Student: What chemical problem does this site on the bacterial flagellar protein FlgN pose for a minibinder?

Target: MISEKLLDALNGLENSYQKLIELASLKKEAILINNYDELVKITGLEQKCANDIAAAEKERARTVQTFLKEKGLPADTGLNTLIKGGYVAGDNAAAIAAVRQRLIGLTGELKKKNDENNRLIASSREVIEKSLEFVKGKIGALNSKSPLAGTGAYSNIKKTGPKSAQPRPENLDSSLLDFIV

Starting binder: ESLEEEAEKARKVYEEAKKILDEVIKIGDKELIREYIAHRKAIGPNNATLKEFIEILEEKLKKN

The predicted pose of the binder on its target:
Amino acid sequence: MISEKLLDALNGLENSYQKLIELASLKKEAILINNYDELVKITGLEQKCANDIAAAEKERARTVQTFLKEKGLPADTGLNTLIKGGYVAGDNAAAIAAVRQRLIGLTGELKKKNDENNRLIASSREVIEKSLEFVKGKIGALNSKSPLAGTGAYSNIKKTGPKSAQPRPENLDSSLLDFIV
Amino acid sequence: ESLEEEAEKARKVYEEAKKILDEVIKIGDKELIREYIAHRKAIGPNNATLKEFIEILEEKLKKN
């Protein structure tokens, strides 16, 4: 039945988003205590979870699209329309409605936590960068030579290439949100 | 931009900060060390990285 497969998919997505929220909280702790080795580890775990979410969302979307085609419904039919139209009926209807509401909340909470973490990392980086520029200038003055150290070494640490094909934690939810909102 | 990119940028800046701290200690110029401590205290209330570095430098000043 579509309602059982849909509920299983939505529950799996909920569990994965809850894990991302937990990781975001651990990430904040790592930023605040300067544990950059832990920060890198957490970011790797976030990527693994993001991969799981992307695969689960792909399967959820495929399952729903097959159902929409069978019922002659528009391909962009959302979850609320399926619920109100009675296409998700039986014992699982209330559970699906409840997990819809929880997922809407979880995706919003995750965005807020990620936005805060991004601000904290950027602020910490800026403070360190300014301190490095100051100190490099003083070292250069001690050598009685014009400092050469300001030649953009920070921005040259790496060249950021095009976006990877792998899903990113902050960009995961557009397909899911289009369905559940 | 991405969370992974921001974390990697922060890690590289932290590694460069460690290298500069080592250089400041190796130079051993007390006025340079005092200027670094004063600068850090003036600009940053909530950066634990620079707090650790200040503690290291303050110990260095005490030994001489």

Tutor: The site is mostly helical, with greasy side chains lying among lysines, arginines and glutamates. A binder has to cover the hydrophobic surface while leaving the polar groups with partners or water. Every structure and binding change here is a computed prediction, not an observation. Each variant is compared with the template, the best design so far.

Student: What happens with E23I and E35I? Binder E23 rests on target I139, while E35 lies against target F134 and forms a salt bridge with K138.

Tutor: The pair is expected to reduce affinity, and no reliable pose emerges. Isoleucine cannot make that salt bridge, which may be part of the cost.

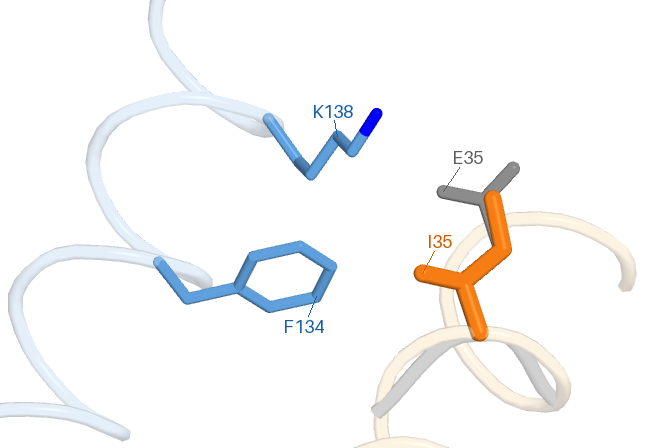
E35I near target F134 and K138, with the old side chain gray, the new one orange and target residues blue. Only one of the repeated predictions is pictured each time, with dashes for its possible hydrogen bonds; a bond that most other predictions lack is treated as absent in the text.

Student: And D29Y with E35R? D29, in a binder loop, just grazes target L142, and E35 pairs with K138.

Tutor: They are predicted to diminish binding sharply. The placement is uncertain, but arginine would set a positive charge beside the target's lysine. The tyrosine could also be responsible.

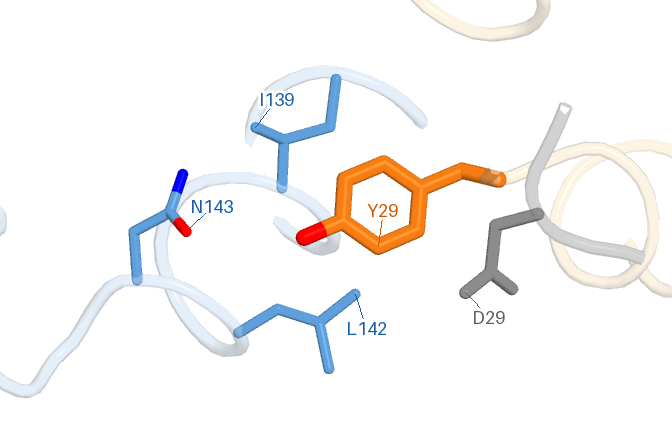
D29Y near target I139, L142 and N143.

Student: Suppose E35I comes with R11N, where the binder's arginine leans on target V40?

Tutor: That is predicted to be harmful, again without a dependable pose. Every variant lacking E35 fares poorly, suggesting that its charge matters, though it never changes alone.

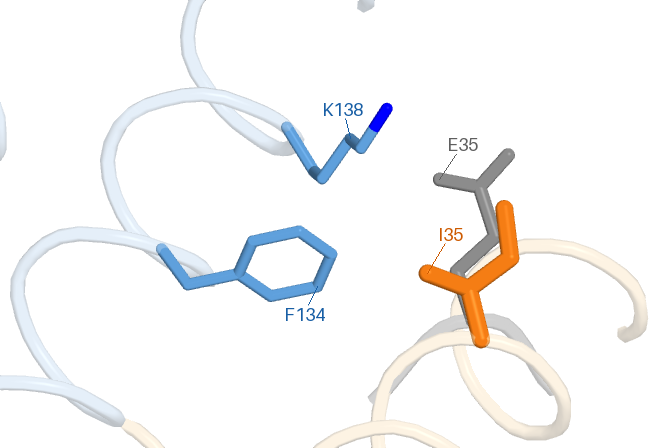
E35I beside target F134 and K138.

Student: What about S2Y and E23W? Binder S2 brushes target R168, and E23 touches I139.

Tutor: Affinity is expected to fall. With no trustworthy pose, I cannot tell whether either ring is at fault.

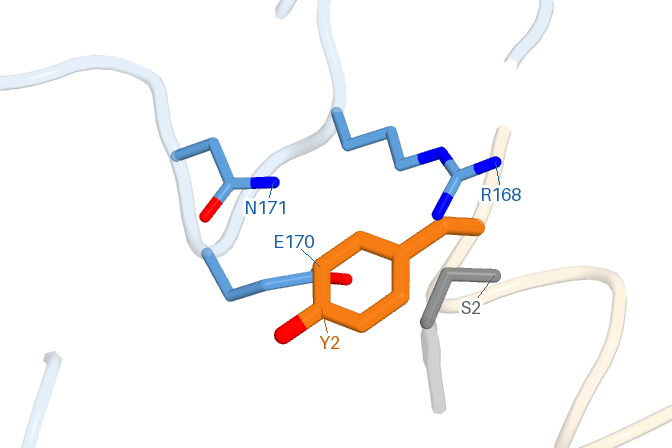
S2Y laid onto the earlier pose, near target R168, E170 and N171.

Student: Does S2K alone change things, at that same light contact with target R168?

Tutor: It is predicted to diminish binding and leaves the pose unresolved. Repulsion from the arginine is conceivable, but only a guess.

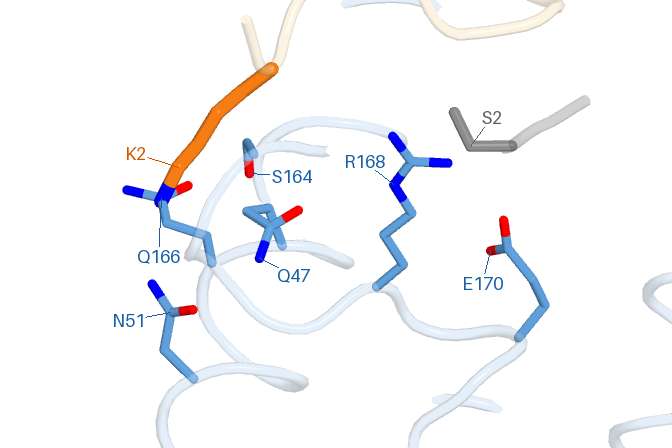
S2K laid onto the earlier pose, near target Q47, R168 and E170.

Student: And the opposite charge beside R168, S2E?

Tutor: This too is predicted to be harmful, with no settled pose. Charge alone therefore cannot explain both results. Perhaps the small serine suits the start of the binder's first helix.

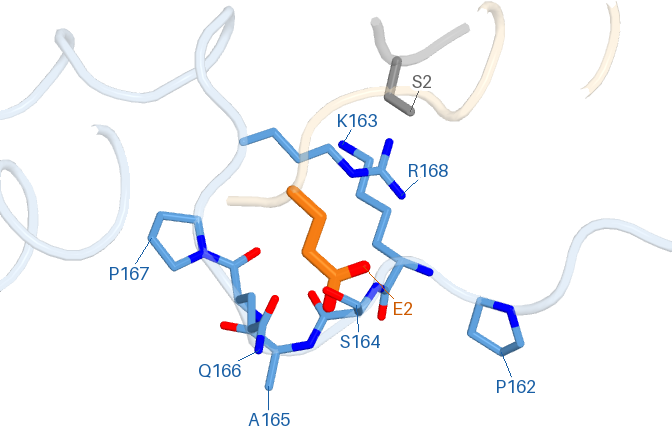
S2E laid onto the earlier pose, near the target stretch from P162 to R168.

Student: How do E6W and K9Q fare? Binder E6 forms a salt bridge with target R125, which K9 only skims.

Tutor: Together they are expected to reduce affinity. The model cannot place this variant reliably, though losing the charge pair is a plausible cause.

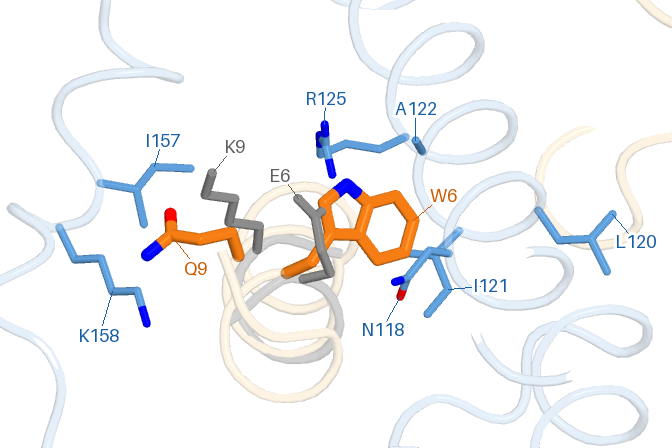
E6W and K9Q laid onto the earlier pose, near target I121, A122 and R125.

Student: What of L3F? This leucine in the first helix makes only faint contacts, including target K27, E46 and N118.

Tutor: It is predicted to boost binding greatly, and the variant becomes the template. F3 nestles among target K27, I31, L39, N117, N118 and I121. Binder E6 and A7 also reach I121, although A7 leaves L39. The broad ring probably fills a largely hydrophobic hollow that leucine occupies poorly.

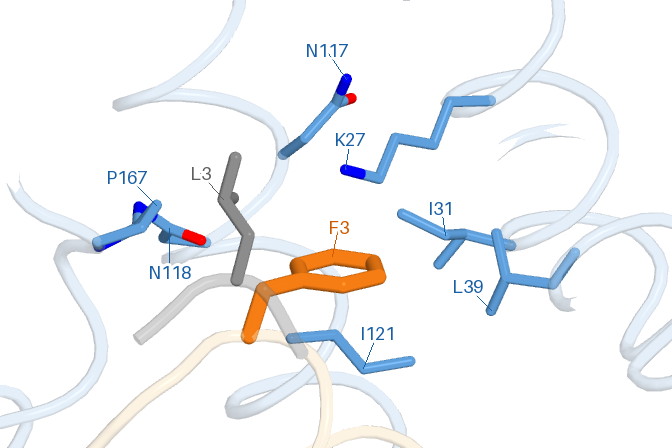
L3F among target K27, I31, L39, N117, N118 and I121.

Student: What does Y36F do? The binder's Y36, in its second helix, sits against target V135.

Tutor: Removing the hydroxyl is predicted to be harmful. F36 still touches V135, but the distant F3 trades target K27, I31 and L39 for T43, E46 and P169. That displacement may be the cost, although the local contacts do not explain it.

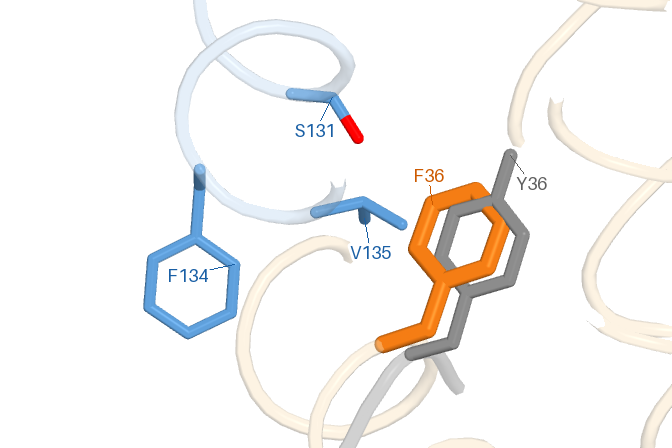
Y36F near target S131, F134 and V135.

Student: And E1Q, at a binder terminus with no lasting hold on the target?

Tutor: It is predicted to be harmless, with no clear gain. Q1 also stays free, presumably facing water, and we keep the template.

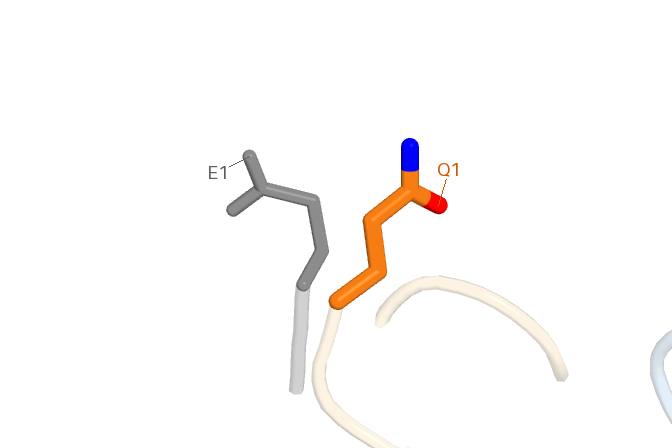
E1Q, with the old binder laid onto the new pose and no target residue close enough to draw.

Student: How about E4L and V24M? Binder E4 lies on target T43, and V24 is at the fringe of V135 and I139.

Tutor: Predicted affinity is about unchanged. L4 keeps T43 and M24 settles onto V135, while other contacts come and go. Extra hydrophobic surface here seems to add little, so neither is kept.

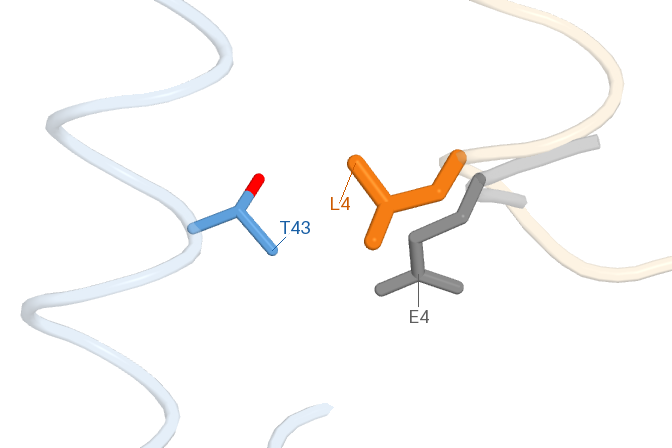
E4L beside target T43, with the old binder laid onto the new pose.

Student: What if Y36I comes with L50N? Binder Y36 touches target V135, and L50, in the third helix, hardly reaches V127.

Tutor: This pair is expected to enhance affinity, and both enter the template. I36 retains V135, N50 hydrogen-bonds to target S131, and binder I43 picks up K130. Giving the serine's hydroxyl a partner may help, as may a more compact residue at 36, but the credit cannot be divided.

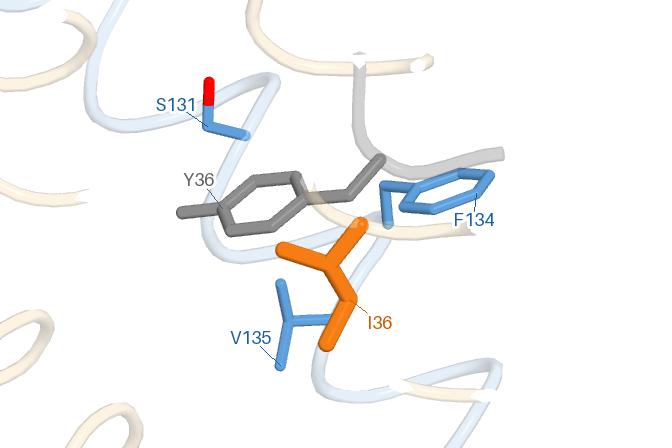
Y36I near target S131, F134 and V135.

Student: And E4T with T49W? Binder E4 now has a salt bridge to target R168 as well as touching T43. T49 hydrogen-bonds to target N34 and contacts I128.

Tutor: They are predicted to diminish binding. T4 keeps T43 but loses the bridge, while W49 holds on to N34 and I128. The pose shifts, and F3 leaves target K27, I31 and L39. The bulky tryptophan may lever the binder aside, though the threonine could contribute.

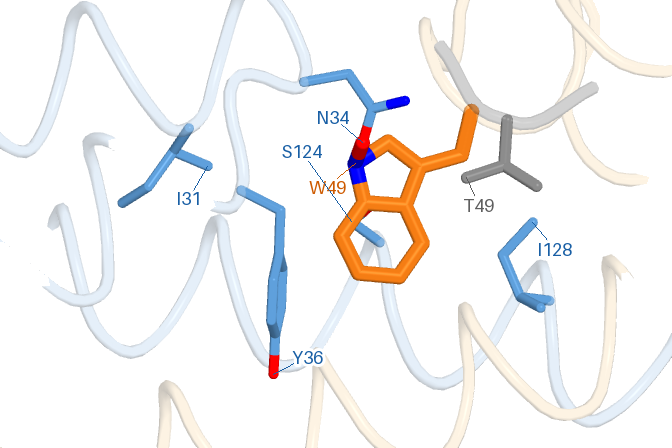
T49W near target I31, N34, Y36, S124 and I128.

Student: What about I36R and I43K? Binder I36 meets target V135, and I43 lies across K130 and S131.

Tutor: A large reduction in affinity is expected. R36 hydrogen-bonds to target S131, including its backbone, and still touches V135, but K43 loses its grip. Adding positive charges to a partly greasy, lysine-bearing helix probably costs more than the hydrogen bonds repay.

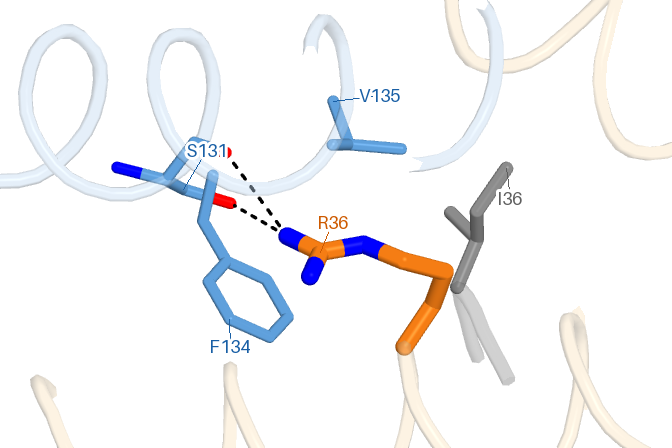
I36R near target S131, F134 and V135.

Student: How do R11Q and I20Y compare? Binder R11 now rests on the target's Y36, and I20 on L132 and V135.

Tutor: They are predicted to be helpful and are carried forward. Q11 keeps the target's Y36, although binder A10 and Y14 lose it. Y20 spans target L132, V135, K136 and I139. That wider coverage is a likely reason, but the glutamine may share in the gain.

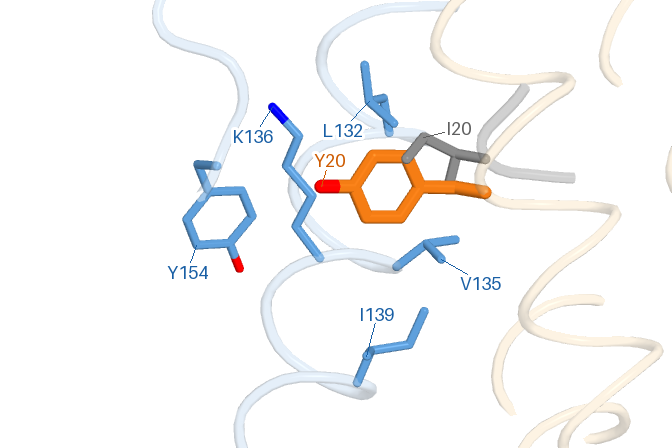
I20Y near target L132, V135, K136, I139 and Y154.

Student: And E55K with K60Y, both in the binder's third helix and clear of the target?

Tutor: These are predicted to be harmless but no real help. Neither new side chain engages the target, which probably explains it, so the template stands.

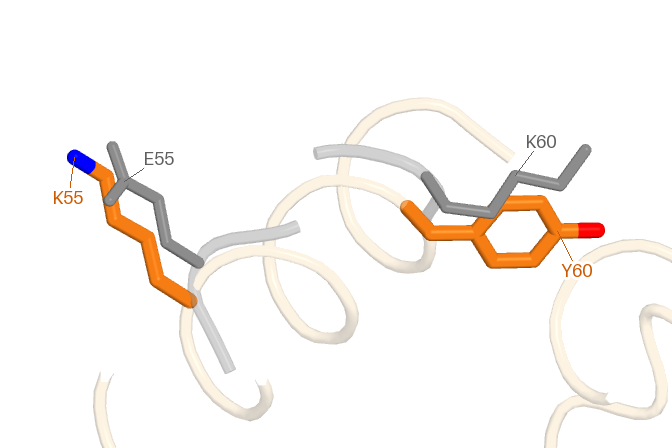
E55K and K60Y, with no target residue close enough to draw.

Student: What comes of E1S and Y14E? Binder E1 is free, and Y14 only brushes target N34 and I128.

Tutor: Binding is expected to stay much the same, so neither is adopted. S1 grazes target R168, E14 hydrogen-bonds to the target's Y36, and binder N47 bonds to N34 and S124. These polar contacts may do little more than replace bonds to water.

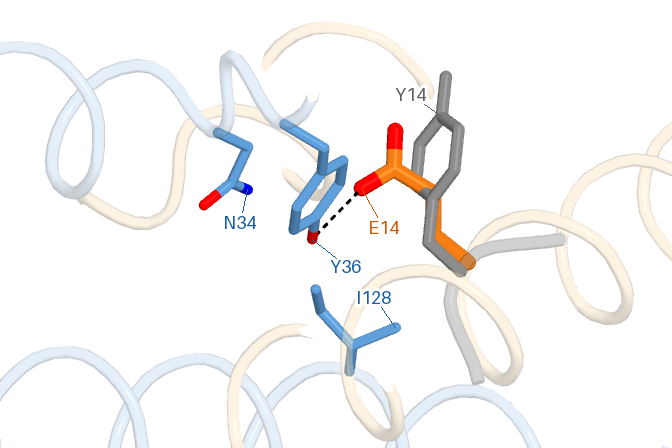
Y14E near target N34, Y36 and I128.

Student: And E1S alone, replacing that unengaged glutamate?

Tutor: It is predicted to be neutral and is not kept. S1 finds no stable partner, in line with this position's tolerance of glutamine.

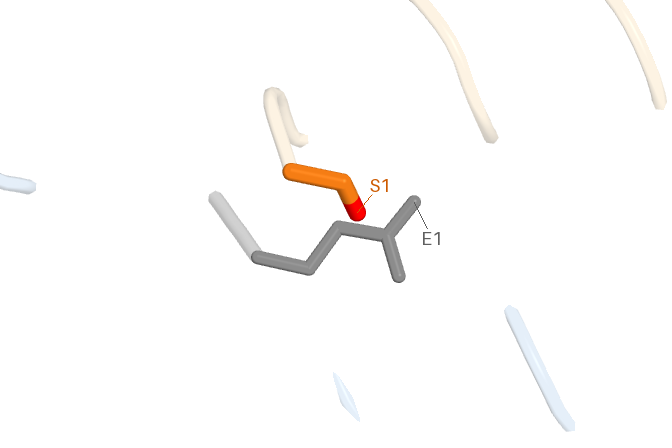
E1S, with no target residue close enough to draw.

Student: Which design comes out best overall?

Tutor: The one carrying L3F, R11Q, I20Y, Y36I and L50N. It is predicted to bind far better than the starting design, with a confidently modelled interface.

Final binder: ESFEEEAEKAQKVYEEAKKYLDEVIKIGDKELIREIIAHRKAIGPNNATNKEFIEILEEKLKKN

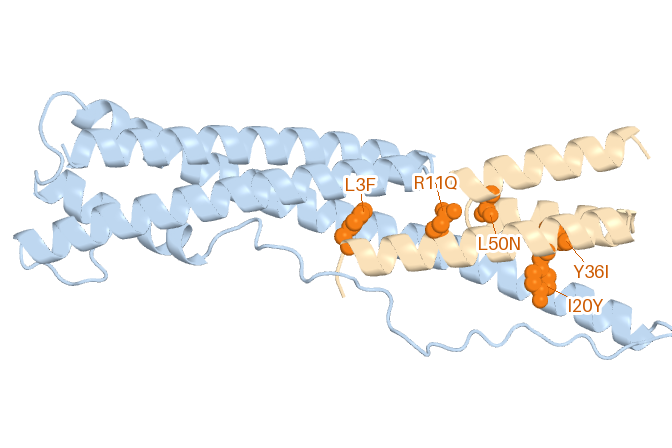
The final complex, with the target pale blue, the binder pale orange and side chains that differ from the start as orange spheres.

Student: So what does this target want from a binder?

Tutor: Most clearly, the predictions favor phenylalanine at binder position 3, against target I31, L39 and I121. With less certainty, because the mutations come in pairs, they favor tyrosine at 20 across target L132 to I139, glutamine at 11 on the target's Y36, isoleucine at 36 on F134 and V135, and asparagine at 50 to bond with S131.

They also favor retaining binder E6 and E35 opposite target R125 and K138, along with S2, the hydrophobic I43 and the compact T49. They argue against positive charges at binder positions 35, 36 and 43, and against changes that draw F3 out of its hollow. Positions 1, 55 and 60 lie off the interface and appear to offer little.